The binder, a nanobody, covered a mixed helix-and-strand surface on a flagellar FlbD family protein from Pigmentibacter. Its CDR2 loop lay mainly against a helix of the target, while CDR3 met a strand and the residues around it.

Target sequence: MIKLTRIDGTEIFLNHMNIQWIECIPDTTITVMNGARIIVKEKIEEVLNLIRVELKIEQQLTVASPENYFLNTKFENEEKSSQKT

Starting nanobody sequence: DVQLVESGGGLVNPGGSLRLSCAASGRTSSIAVTGWFRQAPGKEREFVVAIVGTFTFKDAVSLEGRFTISRDNAKNTVYLQINSLRPEDTAVYYCASSRRFSIFGPYLPENYDYWGQGTLVTVSS

The two are predicted to dock like this:
Amino acid sequence: MIKLTRIDGTEIFLNHMNIQWIECIPDTTITVMNGARIIVKEKIEEVLNLIRVELKIEQQLTVASPENYFLNTKFENEEKSSQKT
Amino acid sequence: DVQLVESGGGLVNPGGSLRLSCAASGRTSSIAVTGWFRQAPGKEREFVVAIVGTFTFKDAVSLEGRFTISRDNAKNTVYLQINSLRPEDTAVYYCASSRRFSIFGPYLPENYDYWGQGTLVTVSS
Repeated sequence: MIKLTRIDGTEIFLNHMNIQWIECIPDTTITVMNGARIIVKEKIEEVLNLIRVELKIEQQLTVASPENYFLNTKFENEEKSSQKT
Repeated sequence: DVQLVESGGGLVNPGGSLRLSCAASGRTSSIAVTGWFRQAPGKEREFVVAIVGTFTFKDAVSLEGRFTISRDNAKNTVYLQINSLRPEDTAVYYCASSRRFSIFGPYLPENYDYWGQGTLVTVSS
């Protein structure tokens, strides 16, 4: 679960595993698997950081640059790899 | 609508370096993700790397850290730096973008709405 803030200031707890799409129009809009759309105050970078922390994805961060800060997609890559072996 | 134009491909020697550019035009403010894919002859299109804001997405094991994505917002241009080039890196490299980001499927070409025409990278053997 990640805690987000709707554009009206109310809080929502979202199951991050249900997130299908994230858009910027210009506010951050999250589409969940059931098709519901939620507009939040957090920018896409903050949403991604909350998801990364919740998934407990290990990243080796080279301190000093946001570009060295990346979301590991290993969970999808590992499933993709195992499909063929 | 968004148009993407890749440039910087060419013939290089093994061990060399190359920087590819992806210039975006049109409604670029709506772009949520920009990524690079490649396709060698007779193979499926393969994910290389993507950038969302300051986040990067890559398979570091598969690519050995030789591929680095960066962005120049003033030029609406995304770059792919390729180091330590090998003959197996020979492919057509495609820039792709979308106004929406799929956090669980950045490797999937079907999640990208806009594609460049590609730029050929040939690494001599």

All structures and binding changes described here were predicted by computation, not observed in experiments. Residues are numbered sequentially along each chain, without an antibody numbering scheme. Each variant carried substitutions in the binder and was compared with its parent, the best design up to that point.

## Variant 1: F55V

The sequence containing F55V was predicted to bind the target more loosely. In CDR2, Phe55 had rested on Glu45, Leu48 and Asn49 of the target helix. The smaller valine no longer reached Asn49, and the pose shifted, separating binder Phe57 from target Thr73 and binder Asn111 from target Trp21. A broad ring seemed to seat the loop better than a short, branched side chain.

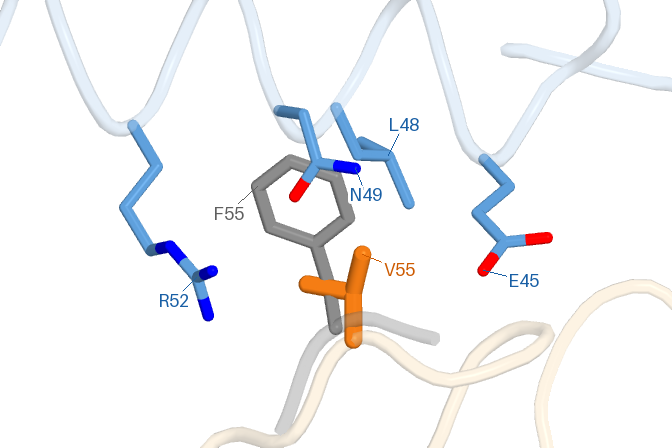
F55V, with the old binder laid onto the new pose, shows the old side chain in gray, the new one in orange, and target Glu45, Leu48, Asn49 and Arg52 in blue. Throughout, dashed lines are the polar contacts of just the one model drawn; the text counts only contacts that most of the models share.

## Variant 2: F104Y

According to the model, the F104Y variant probably bound about as strongly as the parent. Tyrosine at this CDR3 position preserved the packing against target Met17 and added a hydrogen bond to the backbone of target His16. However, the pose moved and binder Phe57 lost touch with target Thr73, which may have offset the gain. The parent was kept.

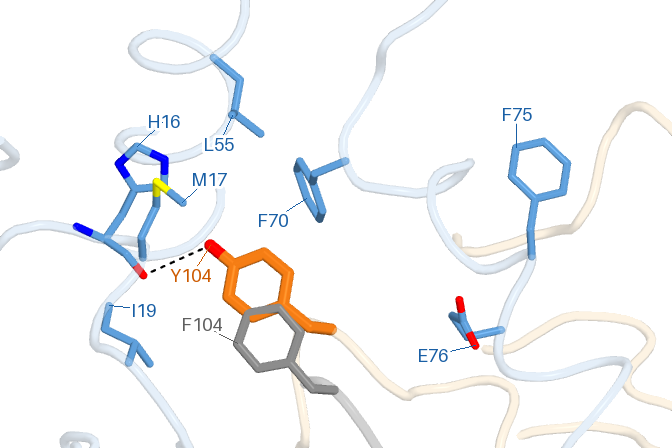
F104Y is shown near target His16, Met17, Ile19 and Phe70.

## Variant 3: F104V

Predicted binding by the F104V variant resembled that of the parent. Valine leaned on target Phe70 in place of Met17, exchanging one hydrophobic partner for another. An aromatic ring therefore appeared dispensable here, although removing it brought no advantage and the parent stayed.

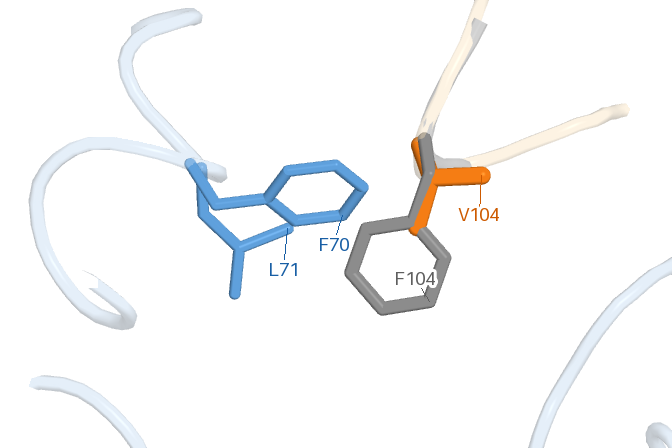
F104V is shown with target Phe70 and Leu71, with the old binder laid onto the new pose.

## Variant 4: F57S

Our calculations indicated that F57S disfavored complex formation with the target. Phe57, in CDR2, had packed against target Thr73, and with serine in its place the binder could not be positioned reliably. A small, polar side chain plausibly left too little nonpolar surface to hold this part of the loop against the target.

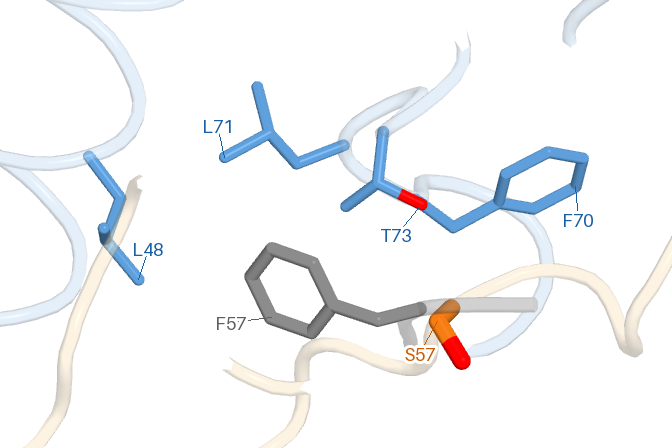
F57S, laid onto the parent's pose, is shown with target Leu48, Phe70, Leu71 and Thr73.

## Variant 5: T54D/T56V/R100K

The sequence containing T54D/T56V/R100K was predicted to bind much more loosely. In the parent, binder Thr54 had hydrogen-bonded to and packed against target Glu45, Thr56 had no consistent partner, and Arg100 in CDR3 lay across target Trp21 and Glu23. The variant gave no dependable binding geometry. An aspartate beside Glu45 could cause charge repulsion, and lysine lacks arginine's flat guanidinium group, but the effects of the substitutions could not be separated.

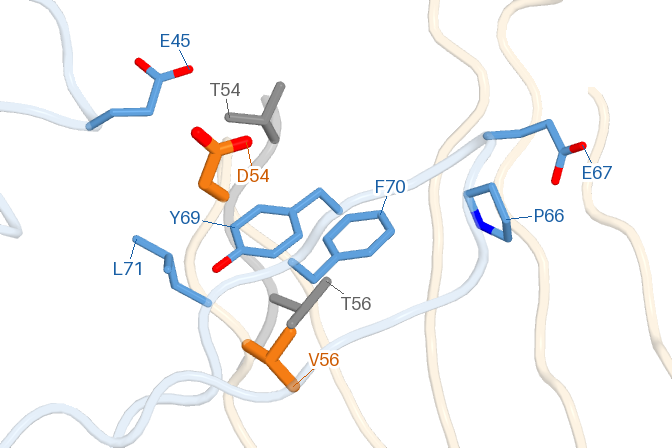
T54D and T56V are shown with target Glu45, Glu67, Tyr69 and Phe70.

## Variant 6: F101R

The F101R variant probably bound far less strongly, by the model's estimate. Phe101 in CDR3 had paired its backbone with that of target Ile22 while its ring touched target Leu48. With arginine, the predicted placement became uncertain. Arginine can make the same backbone bond, so the likelier problem was a charged group in hydrophobic surroundings.

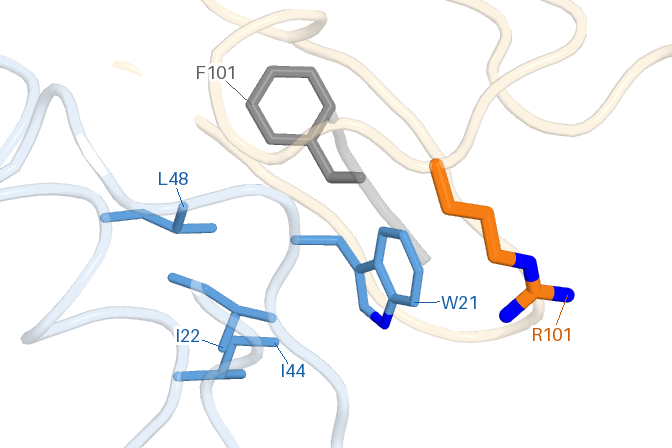
F101R is shown among target Trp21, Ile22, Ile44 and Leu48.

## Variant 7: I103L

Computed binding by the I103L variant surpassed that of the parent. Ile103 in CDR3 had touched target Ile51, and leucine kept that contact while also reaching target Ile19. The side chains are equal in size, but leucine branches farther from the backbone, which apparently suited this hydrophobic patch. This variant became the parent.

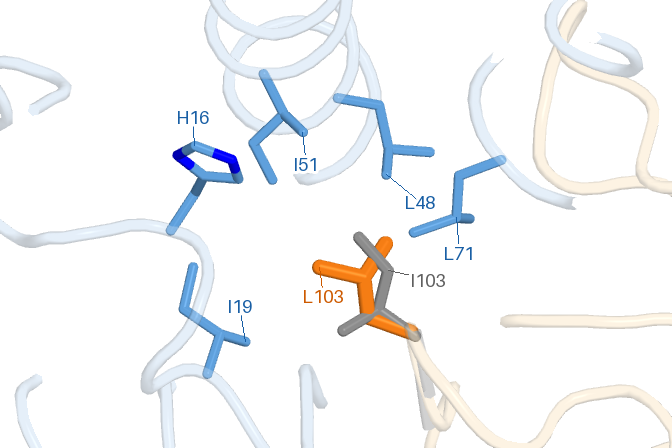
I103L is shown with target Ile19, Leu48 and Ile51, with the old binder laid onto the new pose.

## Variant 8: D59K

Our calculations indicated that D59K strongly disfavored complex formation. Asp59 in CDR2 had no steady target contact, and lysine only grazed target Asn72. The losses appeared elsewhere in the loop: the new parent's Thr54 had hydrogen-bonded to target Asn77, its Phe55 had packed on that same residue, and its Phe57 had reached target Leu48. All of these disappeared, suggesting that the substitution disturbed CDR2 indirectly.

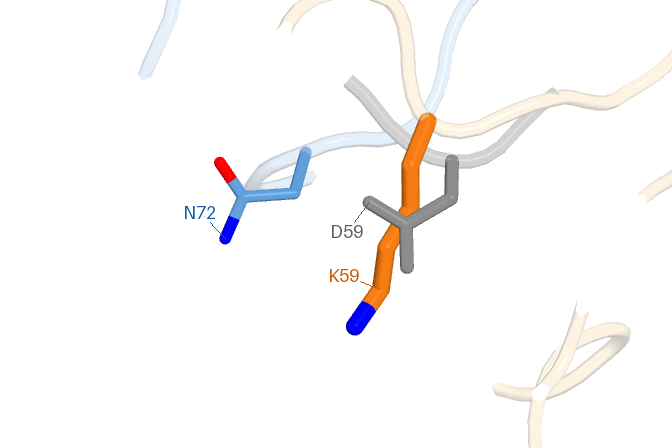
D59K is shown beside target Asn72, with the old binder laid onto the new pose.

## Variant 9: T56V/D59E/Y107K

The sequence containing T56V/D59E/Y107K was expected to bind much more loosely. Binder Thr56 now hydrogen-bonded to target Glu76 in the parent, whereas valine, lacking a hydroxyl, bonded to it backbone to backbone. Binder Glu59 merely brushed target Thr73, and CDR3 position 107 had no stable partner before or after. Binder Ser102 gained a hydrogen bond to the backbone of target Gln20, but Phe57 again came off target Leu48. These changes did not identify which substitution was responsible.

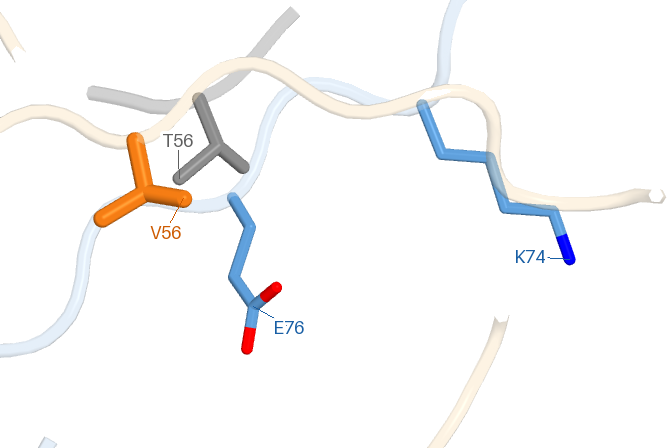
T56V is shown with target Lys74 and Glu76.

## Variant 10: T54L

In the model, the T54L variant probably bound less strongly. Leucine retained the bond from the binder's backbone to target Glu45 and packed against target Glu79, but it lost threonine's hydrogen bond to target Asn77. In this polar setting, a small hydroxyl-bearing side chain seemed more useful than added hydrophobic bulk.

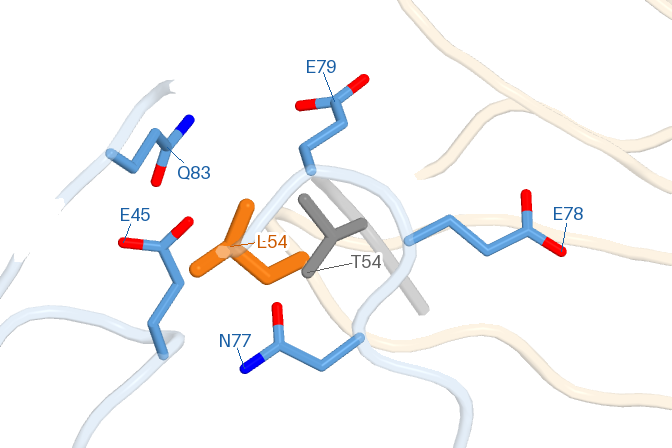
T54L is shown with target Glu45, Asn77, Glu78 and Glu79.

## Variant 11: R100L

Predicted binding by the R100L variant trailed far behind that of the parent. Binder Arg100 had stretched over target Trp21 and Glu23, and the leucine variant found no convincing pose. Arginine can lie flat against a tryptophan ring while offering positive charge to a nearby glutamate, a combination that leucine cannot supply.

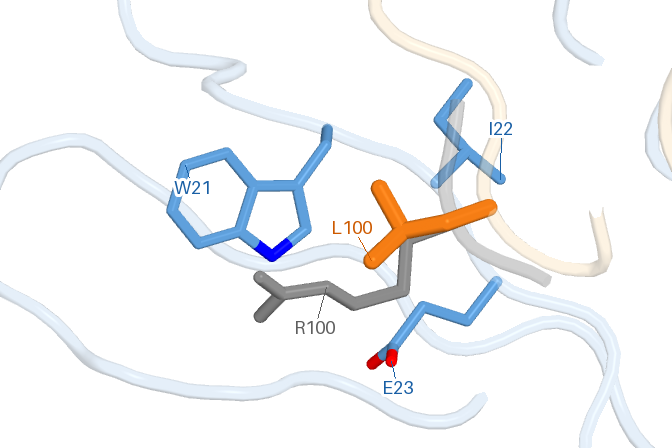
R100L is shown with target Trp21, Ile22 and Glu23.

## Variant 12: T56W

Our calculations indicated that T56W disfavored complex formation. Tryptophan packed against target Glu76 and Glu78, but the hydrogen bond from binder Thr56 to Glu76 was lost, as was a salt bridge from binder Lys58 to the same glutamate. Covering acidic residues with a large ring was apparently a poor exchange for polar interactions.

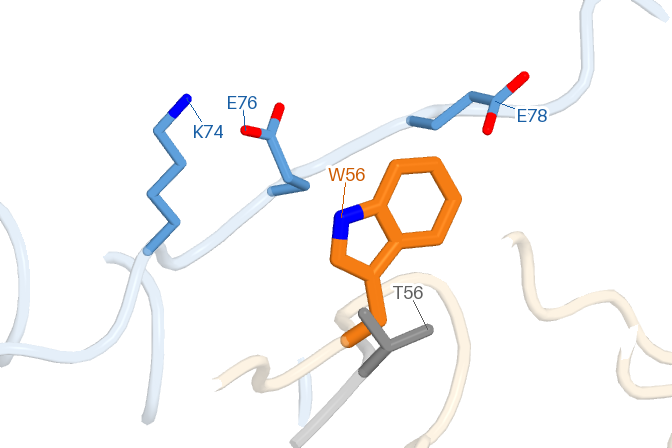
T56W is shown with target Lys74, Glu76 and Glu78.

## Variant 13: S102Y

The sequence containing S102Y was predicted to bind the target much more tightly. Both serine and tyrosine at this CDR3 position touched target Trp21, but tyrosine offered a broad aromatic face to the indole ring. Binder Arg100 also gained a salt bridge with target Glu23, while binder Asn111 lost contact with Trp21. Fuller ring packing and the new charge pair probably both contributed. S102Y joined I103L in the parent.

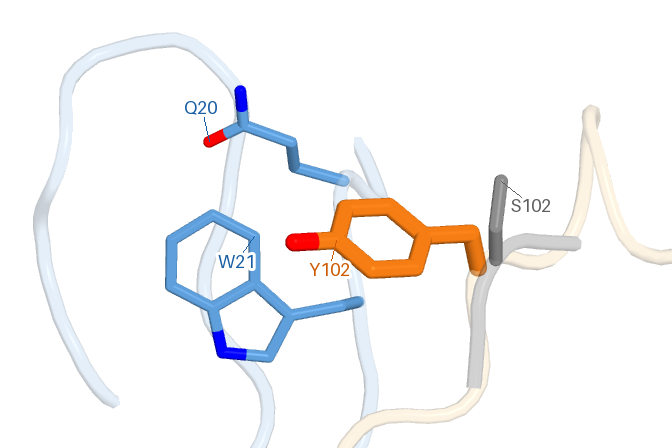
S102Y is shown with target Gln20 and Trp21, with the old binder laid onto the new pose.

## Variant 14: S30G/F104Y/G105E

The S30G/F104Y/G105E variant probably bound more strongly, according to the calculations. Binder Tyr104 kept the contact with target Met17, added packing against target His16 and Phe70, and hydrogen-bonded to His16, including its backbone. Position 30 in CDR1 only skimmed target Cys24 before and after, and CDR3 position 105 remained without a steady partner. Binder Phe101 lost its contact with target Leu48.

Although Tyr104 made the visible gains, F104Y alone had been neutral in an earlier parent, so the improvement could not be assigned to it. All three substitutions were carried forward.

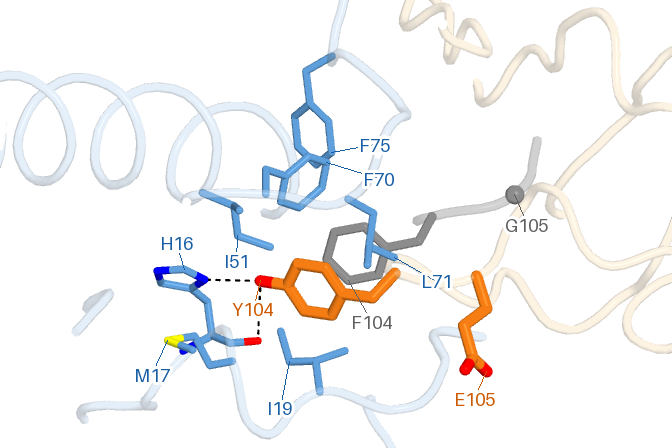
F104Y and G105E are shown with target His16, Met17, Ile19 and Phe70.

## Variant 15: Y102L

Modelled binding by the Y102L variant fell short of the parent's. Leucine still packed against target Trp21, so the binder had kept its partner. Since tyrosine had now outperformed both serine and leucine, the site appeared to reward a flat aromatic surface more than hydrophobicity alone.

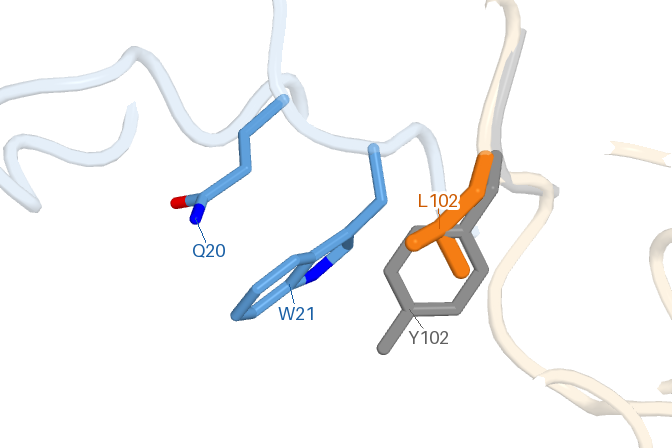
Y102L is shown with target Gln20 and Trp21.

## Variant 16: F101Q

Our calculations indicated that F101Q was highly unfavorable to complex formation. Glutamine preserved the backbone pairing with target Ile22 and touched target Ile44, but the pose shifted. Binder Phe55 picked up target Arg52, while binder Thr54 lost its hydrogen bonds to target Glu45, Asn77 and Glu78. Together with F101R, this suggested that a nonpolar ring at position 101 helped orient the whole binder, even when its own packing contacts were inconspicuous.

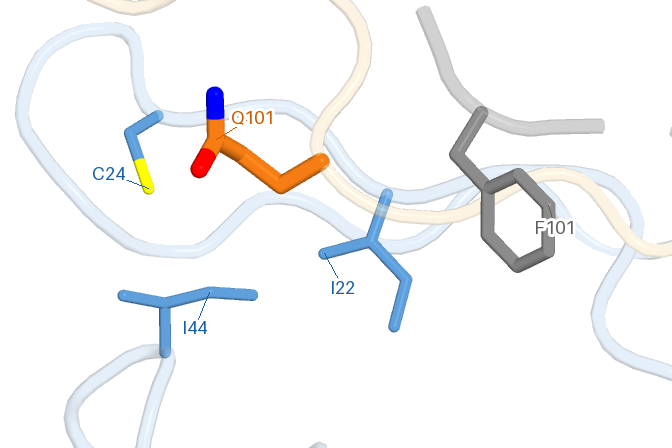
F101Q is shown with target Ile22, Cys24 and Ile44, with the old binder laid onto the new pose.

## Variant 17: R100G

The sequence containing R100G was predicted to bind far more loosely. Glycine gave up the packing on target Trp21 and Glu23 and the salt bridge to Glu23, leaving only glancing contact with those residues and target Ile22. As with leucine, the loss of arginine's reach and charge was the likely cost, and glycine may also have made the loop more flexible.

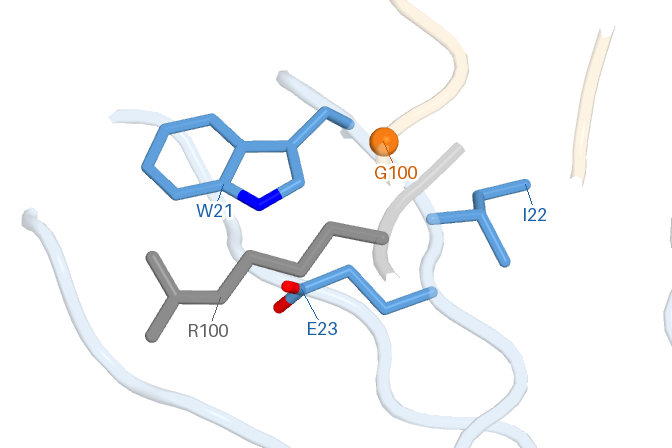
R100G is shown with target Trp21, Ile22 and Glu23.

## Variant 18: F55Y

The F55Y variant probably bound about as strongly as the parent, in the model's assessment. Tyrosine kept the packing on target Glu45, Leu48 and Asn49 and added a hydrogen bond to Asn49, but the pose shifted and the contact with target Asn77 was lost. Set beside F55V, this suggested that the ring mattered and the hydroxyl added little. The parent was retained.

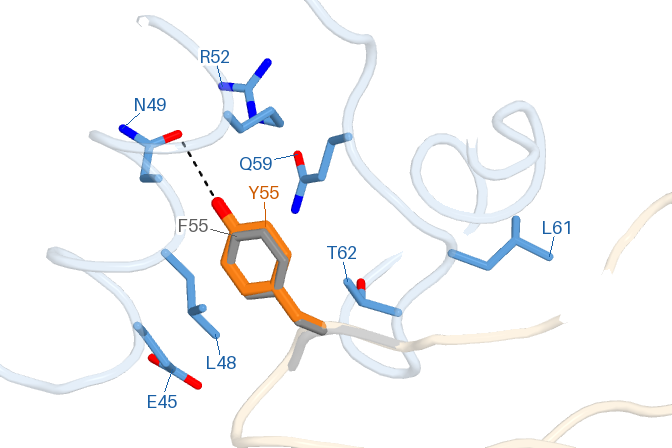
F55Y is shown with target Glu45, Leu48, Asn49 and Arg52, with the old binder laid onto the new pose.

## The resulting design

The best design was variant 14, which carried S30G/S102Y/I103L/F104Y/G105E. Its interface was modelled with confidence, and its predicted binding was much stronger than that of the starting nanobody.

Final nanobody sequence: DVQLVESGGGLVNPGGSLRLSCAASGRTSGIAVTGWFRQAPGKEREFVVAIVGTFTFKDAVSLEGRFTISRDNAKNTVYLQINSLRPEDTAVYYCASSRRFYLYEPYLPENYDYWGQGTLVTVSS

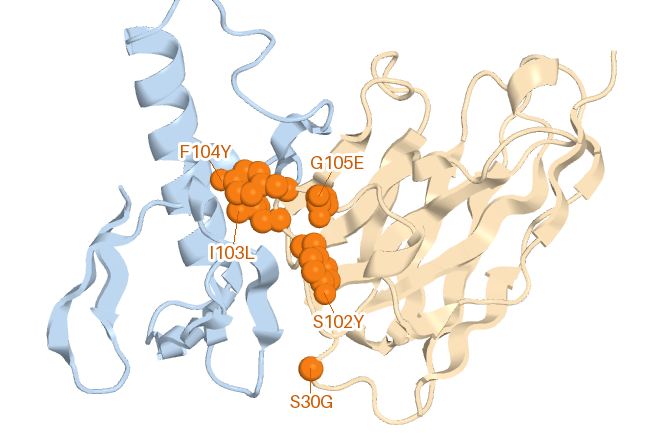
The whole final complex is shown with the target in pale blue, the binder in pale orange, and the side chains that differ from the start as orange spheres.

## What the predictions favored

In CDR3, the predictions favored arginine at position 100 to span target Trp21 and Glu23, phenylalanine at 101 with its backbone paired to target Ile22, and tyrosine at 102 against Trp21. Leucine was preferred to isoleucine at 103, near target Ile19. Position 104 was more tolerant, with tyrosine engaging target His16, Met17 and Phe70 in the best design.

In CDR2, they favored an aromatic ring at position 55 against the target helix and phenylalanine at 57 against target Leu48, Thr73 and Phe75. Small, polar threonines suited positions 54 and 56. Backbone bonds from binder Thr54, Thr56, Lys58 and framework Ala60 ran along target Glu78, Glu76, Lys74 and Asn72, respectively, an arrangement probably worth preserving.

The changes to avoid, by these predictions, were shrinking the rings at binder positions 55, 57 or 102, placing polar or charged side chains at 101, replacing Arg100, and adding hydrophobic bulk at 54 or 56. Reversing the charge of binder Asp59 was also strongly disfavored, even though that residue had no steady contact with the target.